Our target is a YraN family protein from Slackia, possibly a single domain of it, and our binder is a nanobody of 118 residues.

Here is the target: MCNNSLFEKAVKASARFLERRGYEVAEQNWSPEGSDESVPLIAYDDDTLVFIDVKVRNGAEGFAPEAETDREAMEVLAAKYLAETDVDPDFRVRFDIISMMVIAESRALLRHHINAFSEAA

And here is the starting design: EVQLVESGGGLVQPGGSLRLSCAASDYTASMNVWGWYRQAPGKGREFVAAISRSDRKSYADSVKGRFTISRDNSKNTVYLQMNSLRAEDTAVYYCAAFDLGSSFKAYWGQGTQVTVSS

Here is the predicted structure of the unmutated complex.
Amino acid sequence: MCNNSLFEKAVKASARFLERRGYEVAEQNWSPEGSDESVPLIAYDDDTLVFIDVKVRNGAEGFAPEAETDREAMEVLAAKYLAETDVDPDFRVRFDIISMMVIAESRALLRHHINAFSEAA
Amino acid sequence: EVQLVESGGGLVQPGGSLRLSCAASDYTASMNVWGWYRQAPGKGREFVAAISRSDRKSYADSVKGRFTISRDNSKNTVYLQMNSLRAEDTAVYYCAAFDLGSSFKAYWGQGTQVTVSS
Repeated sequence: MCNNSLFEKAVKASARFLERRGYEVAEQNWSPEGSDESVPLIAYDDDTLVFIDVKVRNGAEGFAPEAETDREAMEVLAAKYLAETDVDPDFRVRFDIISMMVIAESRALLRHHINAFSEAA
Repeated sequence: EVQLVESGGGLVQPGGSLRLSCAASDYTASMNVWGWYRQAPGKGREFVAAISRSDRKSYADSVKGRFTISRDNSKNTVYLQMNSLRAEDTAVYYCAAFDLGSSFKAYWGQGTQVTVSS
């Protein structure tokens, strides 16, 4: 079970990080109607719609490995979003992971893994 | 290129059952997700059920325990078994398939009407 307060702070911080890099954040913690599952962030990077998982750990634990992201769960959620919001089918779709490590009360390190699902082994 | 054809809709009494089928005209190996969606008059399109390539299943809360999604890869067909139907299940049901590679592709059927009425 995730720490919801730490996770919520991580999502907000990740959204600000993306905005500073020119992304347009469309959704934070988006859930399809009638589901407890959510996508931490959905954002536009120009003509690419990006579905972003967010992982966060307290400092001594290090960054969460990419393998902790449930790829198929993210793909199912992305399909739900695309069906519900009538996104232009000409947009590209991408899946990213943001991993954060909290090292102090108001300080964290962040890694942004762009296109994390593209080279599945 | 891929066409999806739904069948199995119709008129049924409350408490009844229907089985929807969605047959693909071609090649489904690249699809990540298959799903069923529905749209009642004056409402937006609503998620019903989804199945992934590895048979992970997801359902809207309103249909859990009553509806079952399944897939037969040998027939390129996805099914929705709908039991204990209620008036609020009345809608046009659409099959969808999603290719979520680096380029998005969504395929939709034309829909099949389900009407639950006494």

Residues are numbered sequentially along each chain, without an antibody numbering scheme. Every structure and every effect on binding that we will see is computed, with nothing measured at the bench.

The nanobody sits along a helical stretch of the target. From CDR2, Ser52 and Ser54 hydrogen-bond to target Glu72, Ser58 bonds to target Lys80, and Arg56 forms a salt bridge with target Asp70. In CDR1, Asn32 bonds to target Glu75. Framework aromatics rest on target Lys80 and Ala83, while Phe98, Leu100 and Phe104 of CDR3 cover a hydrophobic surface reaching from target Ala79 to the strand residues Val93 and Phe95.

Each variant is compared with the best design so far, which we call the reference.

## Position 102

We begin with S102D in CDR3, which is predicted to be harmless. The serine only grazes target Arg92 and Val93, and so does the aspartate. A negative charge near an arginine looks attractive, but no salt bridge forms. The starting design remains our reference.

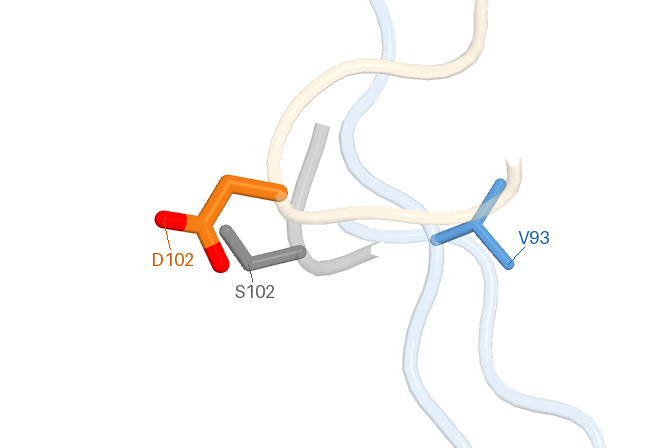
S102D beside target Val93, with the old side chain in gray, the new one in orange and target residues in blue. Dashes in these pictures mark polar contacts in a single prediction; the description keeps to bonds found in a majority of the models.

## Positions 50, 52 and 58

Three CDR2 mutations come together, A50T, S52N and S58M, and predicted affinity falls. Ala50 lies at the edge of target Val76, while the serines bond to target Glu72 and Lys80. All three replacements are larger, and methionine lacks a hydroxyl. The variant has no reliable pose, so we cannot trace new contacts or single out a cause. We keep none of them.

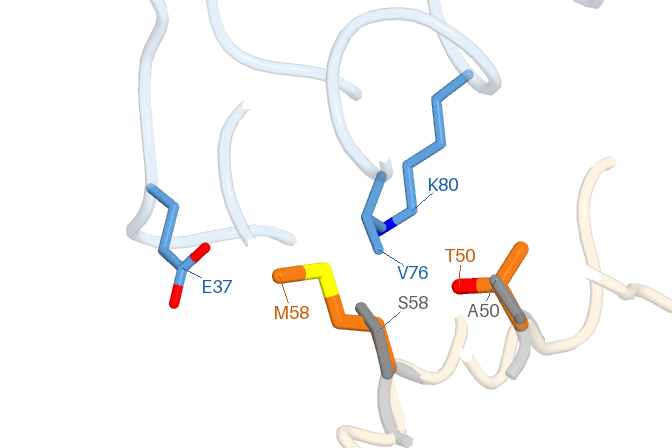
S58M and A50T, with target Glu37, Val76 and Lys80.

## Position 58

On its own, the CDR2 mutation S58A scores below the reference. Alanine removes the hydroxyl that bonds to target Lys80 and offers little surface in exchange. That may be the cost, though the modelled pose is again too uncertain to tell. Serine stays.

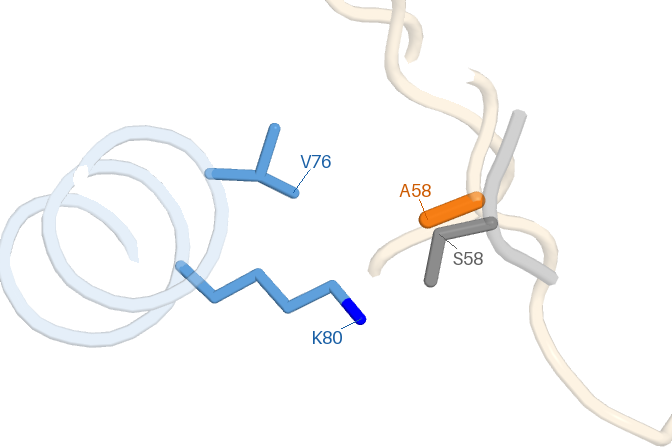
S58A near target Val76 and Lys80.

## Positions 100 and 106

With L100F and A106V in CDR3, predicted affinity rises. Leu100 touches target Glu75 and Phe95, and the broader phenylalanine ring keeps both while reaching target Leu82 and Val93. Val106 brushes target Pro89, where alanine had no stable contact, and framework Tyr37 gains a hydrogen bond to the backbone of target Ala79.

Fuller coverage of the hydrophobic surface is a plausible explanation, although we cannot divide the credit. Both mutations enter the reference.

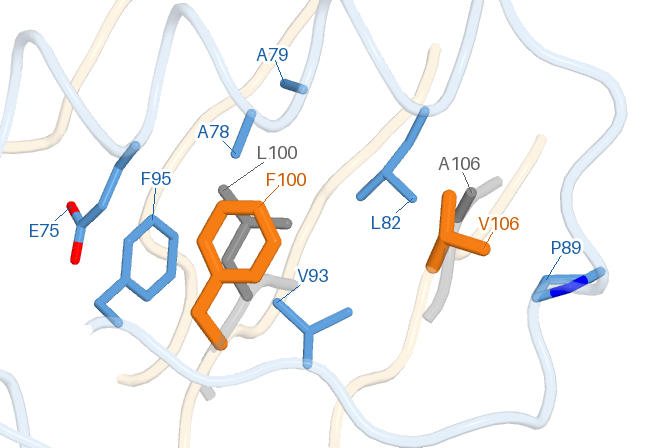
L100F and A106V, with target residues including Glu75, Leu82, Pro89, Val93 and Phe95.

## Position 98

Staying in CDR3, F98L is predicted to be helpful. Phenylalanine rests on target Ala79, and the smaller leucine reaches target Leu82 as well. Framework Arg45 now bonds to the backbone of that leucine, and binder Phe104 trades packing on target Val93 for a backbone hydrogen bond with it. A salt bridge from binder Arg56 to target Glu37 is lost.

Perhaps the branched side chain lets the binder settle better against the helix. We carry Leu98 forward.

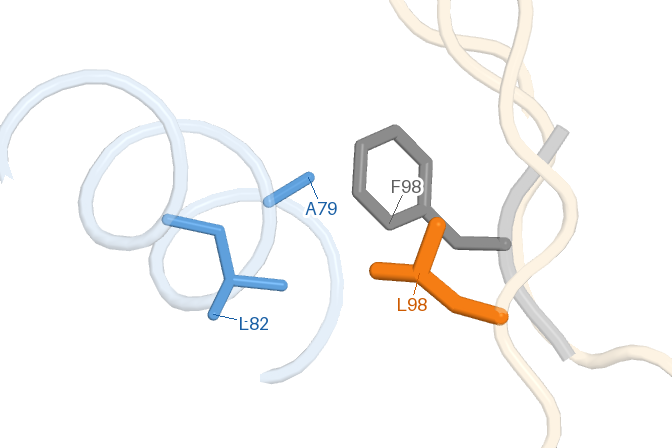
F98L with target Ala79 and Leu82.

## Position 103

The CDR3 mutation S103G scores below the reference. Serine makes only a glancing contact with target Arg92, and glycine makes nothing lasting. But look at the neighbour: binder Phe104 loses its backbone bond to target Val93, returns to packing on it, and leaves target Asn115. Glycine's flexibility may unsettle the loop where it meets the strand. We retain the serine.

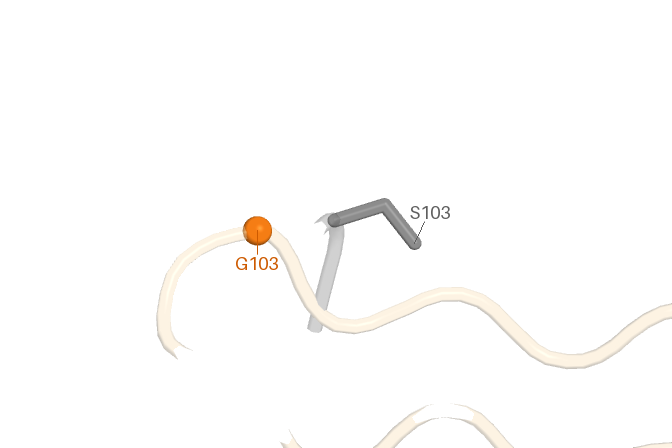
S103G, with no target residue near enough to draw.

## Position 53

In CDR2, R53M leaves predicted affinity about level. Arginine skims target Glu72 and Ala120, and methionine skims just the glutamate. Removing a positive charge near an acidic residue might seem costly, but here the arginine is only loosely engaged. The reference is unchanged.

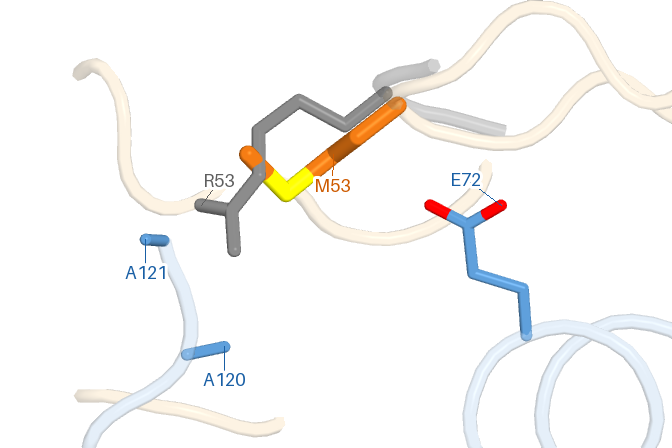
R53M with target Glu72, Ala120 and Ala121.

## Position 58

Next comes S58W in CDR2, which is predicted to be harmless. The hydrogen bond to target Lys80 goes, and the large indole lies across target Glu72, Ala73 and Val76 instead. Among other adjustments, binder Arg56 gains a salt bridge to target Glu72, while binder Phe104 leaves target Asn115.

So the lysine bond is replaceable. Tryptophan may compensate with packing that alanine cannot supply. With no net gain, we stay with serine.

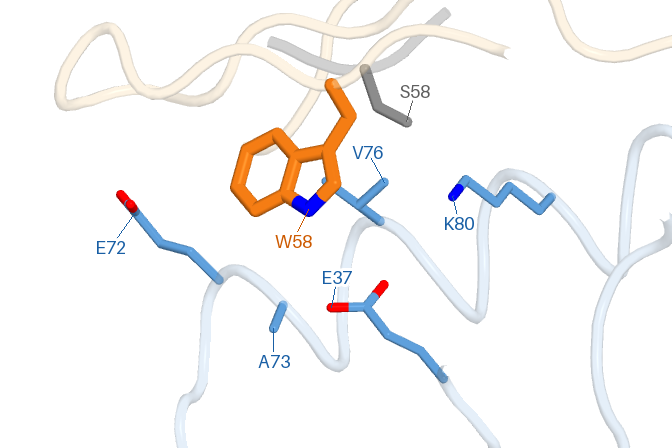
S58W with target Glu37, Glu72, Ala73, Val76 and Lys80.

## Position 32

Over in CDR1, N32L is predicted to be harmful. Asparagine both touches and hydrogen-bonds to target Glu75. Leucine is similar in size but has no donor to offer a carboxylate, and it makes no steady contact. Binder Arg53 picks up a salt bridge to that glutamate, apparently without making up the loss. Asn32 stays.

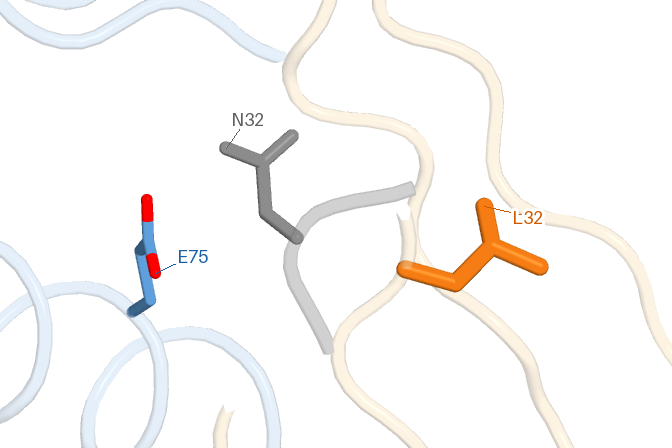
N32L beside target Glu75.

## Positions 58 and 106

Combining S58T in CDR2 with V106R in CDR3 makes predicted affinity fall. Threonine lies against target Val76 and, despite its hydroxyl, gives up the bond to target Lys80. Val106 borders target Leu82 and Val93, a greasy setting for a charge, and arginine finds no stable partner.

Some contacts appear elsewhere, but binder Tyr37 and Arg45 lose their bonds to the helix backbone, and Leu98 leaves target Leu82. Either mutation could be responsible, and we drop both.

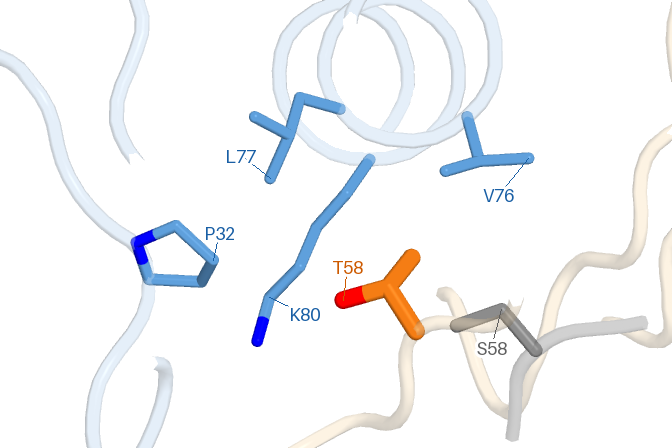
S58T with target Pro32, Val76, Leu77 and Lys80.

## Position 31

The CDR1 mutation M31I scores above the reference. Neither methionine nor isoleucine keeps any contact with the target, so the effect seems indirect. Binder Val33 gains packing on target Val76 and Ala79, and Tyr37 on target Leu82, while Leu98 loses target Ala79. The stiffer, beta-branched side chain may help shape CDR1, though the contacts do not establish that. Ile31 joins the reference.

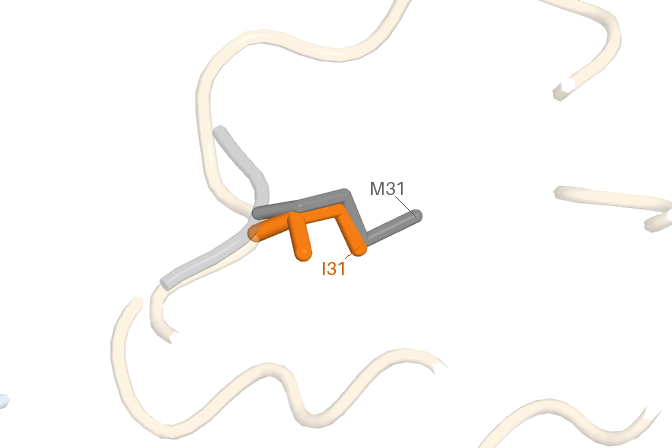
M31I, with no target residue close enough to show.

## Position 103

S103G returns, now alongside Ile31, and predicted affinity falls sharply. Again the faint CDR3 contact with target Arg92 disappears. Despite some added packing by binder Leu98 and Phe104, losses spread widely: Tyr37 leaves target Leu82, Ser52 stops packing on target Glu72, and Arg53 loses a salt bridge to target Glu119.

This suggests that the serine supports the loop's shape, and with it the way the whole binder sits. We keep it.

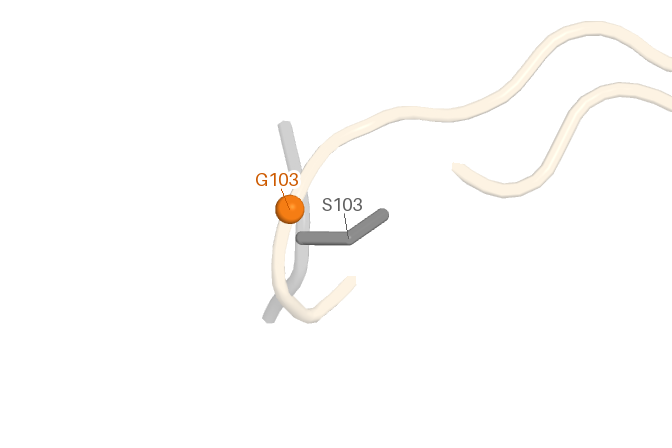
S103G in the Ile31 background, with no target residue within drawing range.

## Position 104

Next door in CDR3, F104A is predicted to be harmful. Phenylalanine lies against target Arg92, Asn115 and Ser118, and its backbone bonds to target Val93. Alanine preserves the backbone bond but none of that packing, and binder Val33 and Tyr37 also lose helix contacts. In this pose, a methyl group seems too small to cover the site. The reference stands.

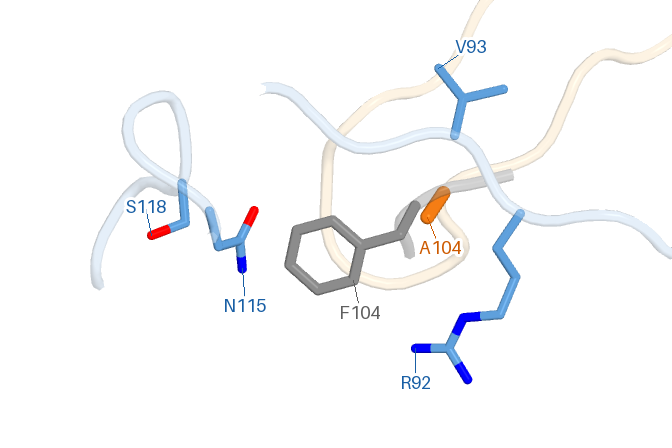
F104A with target Arg92, Val93, Asn115 and Ser118.

## Position 98

With L98D in CDR3, the variant scores below the reference. Leucine nestles against target Ala78 and Leu82, whereas aspartate touches target Ala79 and the pose shifts. Binder Tyr37 loses packing on the helix, and Arg45 loses its bond to the backbone of target Leu82. A carboxylate is probably costly to bury against such a nonpolar surface, and we keep leucine.

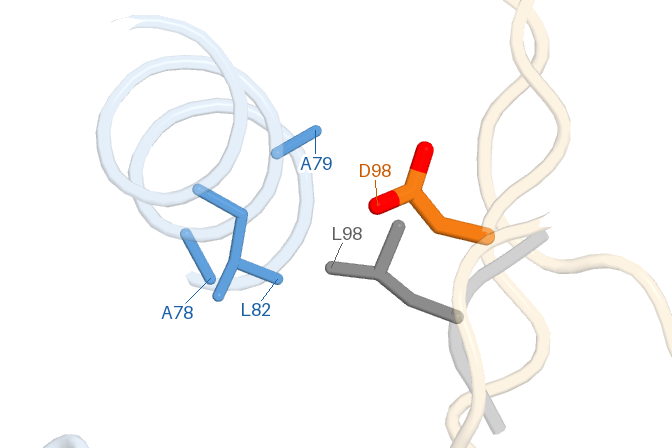
L98D with target Ala78, Ala79 and Leu82.

## Position 52

Back in CDR2, S52R scores far below the reference. Serine hydrogen-bonds to and rests on target Glu72. Arginine still rests there, bonds to its backbone and adds a salt bridge, which sounds ideal.

But binder Asn32 loses its hold on target Glu75, and Val33 comes off target Val76. The long side chain may displace CDR1, so a good local interaction comes at the expense of its neighbours. We leave this mutation behind.

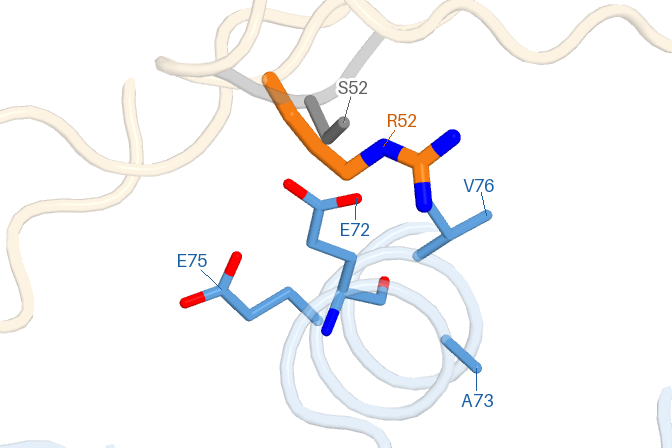
S52R with target Glu72, Ala73, Glu75 and Val76.

## Positions 30, 54 and 103

One mutation in each CDR, S30R, S54G and S103G, together make predicted affinity fall. Where Ser30 grazes target Glu119, arginine reaches target Ala120 and Ala121. Gly54 bonds to target Glu72 through its backbone, having no hydroxyl, and Gly103 remains at the edge of target Arg92.

Meanwhile, binder Arg53 loses its salt bridge to target Glu119, and Asn32 and Tyr37 lose some helix packing. Given its earlier showing, Gly103 is a suspect, but this variant does not isolate it. None is kept.

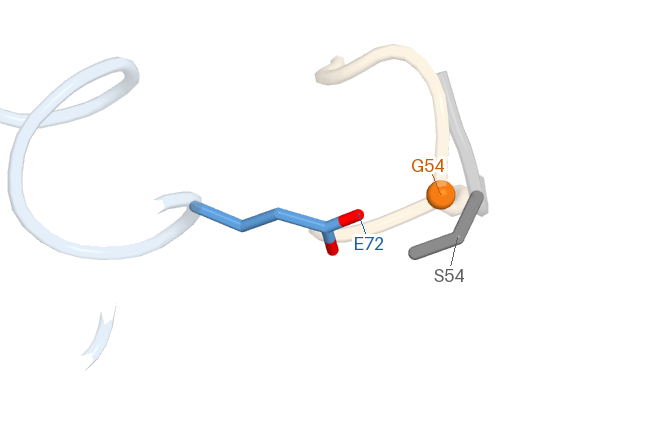
S54G beside target Glu72.

## Position 98

The CDR3 mutation L98Y is predicted to be harmful. Tyrosine contacts target Ala79 and Leu82 in place of leucine's Ala78 and Leu82, and the pose shifts. Binder Phe100 and Phe104 gain helix contacts, but Tyr37 and Arg45 lose the same ones as with aspartate. Since leucine also outscores phenylalanine, the site seems to prefer a medium aliphatic side chain to a ring or a charge. Leu98 stays.

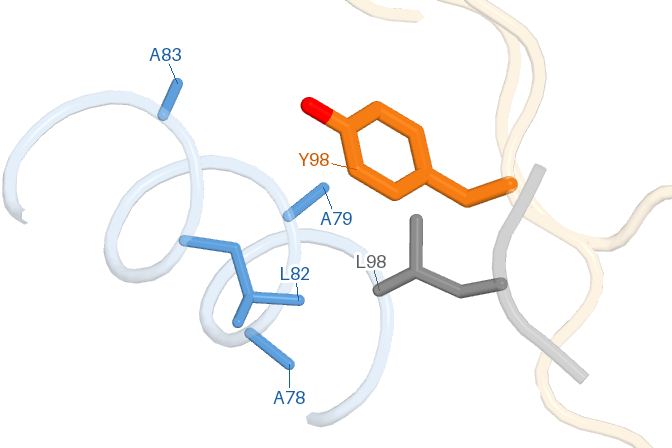
L98Y with target Ala78, Ala79, Leu82 and Ala83.

## Positions 30, 34 and 104

S30R and W34M in CDR1, combined with F104A in CDR3, score about level with the reference. Arg30 turns a passing contact with target Glu119 into a salt bridge, and neither residue at position 34 steadily touches the target.

The pose shifts. Ala104 leaves the phenylalanine's site for target Pro89 and Phe91, and its backbone bond moves from target Val93 to Phe91. Binder Tyr37 bonds to target Glu84, while Asn32 loses target Glu75. This different arrangement may explain why alanine is tolerated here. We keep the reference.

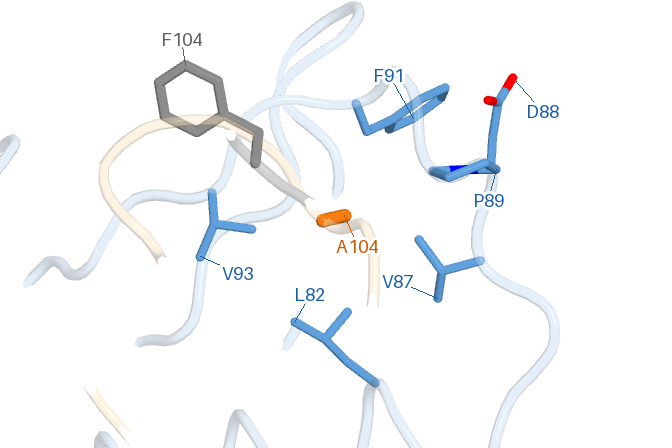
F104A with the old binder overlaid on the new pose, and target residues including Pro89, Phe91 and Val93.

## Positions 52, 101 and 104

With S52T in CDR2 and G101S and F104L in CDR3, predicted affinity rises. Threonine preserves serine's bond and packing with target Glu72. Ser101 keeps glycine's backbone bond to target Glu119, and adds packing there and a bond to target Ser118. Leu104 holds on to target Arg92, Asn115 and the Val93 backbone, though it no longer touches Ser118.

Binder Leu98 regains target Ala79 as Val33 leaves target Val76 and Ala79. These modest substitutions may work by preserving key bonds while steadying CDR3, but we cannot credit any one alone. All three are kept.

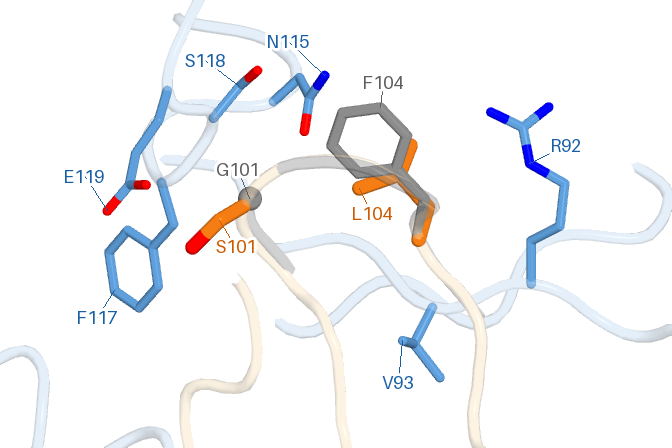
F104L and G101S with target Arg92, Val93, Asn115, Phe117, Ser118 and Glu119.

## What the target asks for

That variant is the best overall. It carries M31I, S52T, F98L, L100F, G101S, F104L and A106V, has a confidently modelled interface, and scores far above the starting design.

Here is its sequence: EVQLVESGGGLVQPGGSLRLSCAASDYTASINVWGWYRQAPGKGREFVAAITRSDRKSYADSVKGRFTISRDNSKNTVYLQMNSLRAEDTAVYYCAALDFSSSLKVYWGQGTQVTVSS

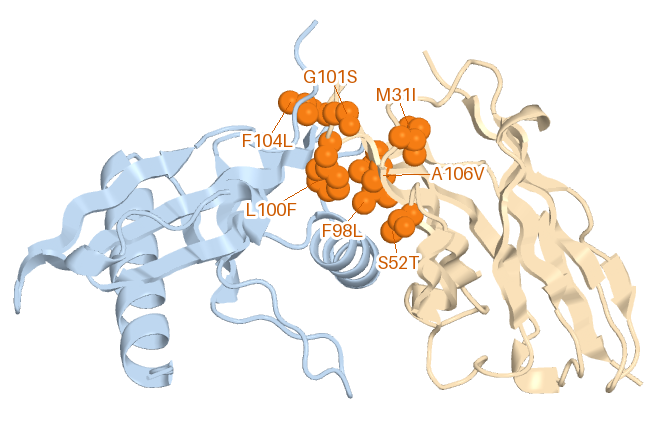
The final complex, with the target in pale blue, the binder in pale orange and side chains that differ from the start as orange spheres.

The predictions favor a hydrophobic CDR3 fitted between the target's helix and strands. Leucine at binder position 98 meets target Ala78, Ala79 and Leu82. Phenylalanine at 100 reaches target Phe51, Val93, Phe95 and Phe117, and valine at 106 covers target Leu82, Phe91 and Val93. In this pose, position 104 suits leucine or phenylalanine, with its backbone bonded to target Val93. Framework Tyr37 and Arg45 secure the helix backbone.

Around that core, the predictions favor compact polar side chains: asparagine at 32 for target Glu75, serine or threonine at 52 for target Glu72, and serine at 101 beside target Ser118 and Glu119. Position 58 accepts either serine's bond to target Lys80 or tryptophan's broad packing. Isoleucine at 31 and serine at 103 seem to contribute indirectly.

They argue against a ring or a negative charge at 98, leucine at 32, arginine at 52, glycine at 103, and a lone change to alanine at 58 or 104. Above all, they favor side chains that fit their own site while letting their neighbours keep hold of the target.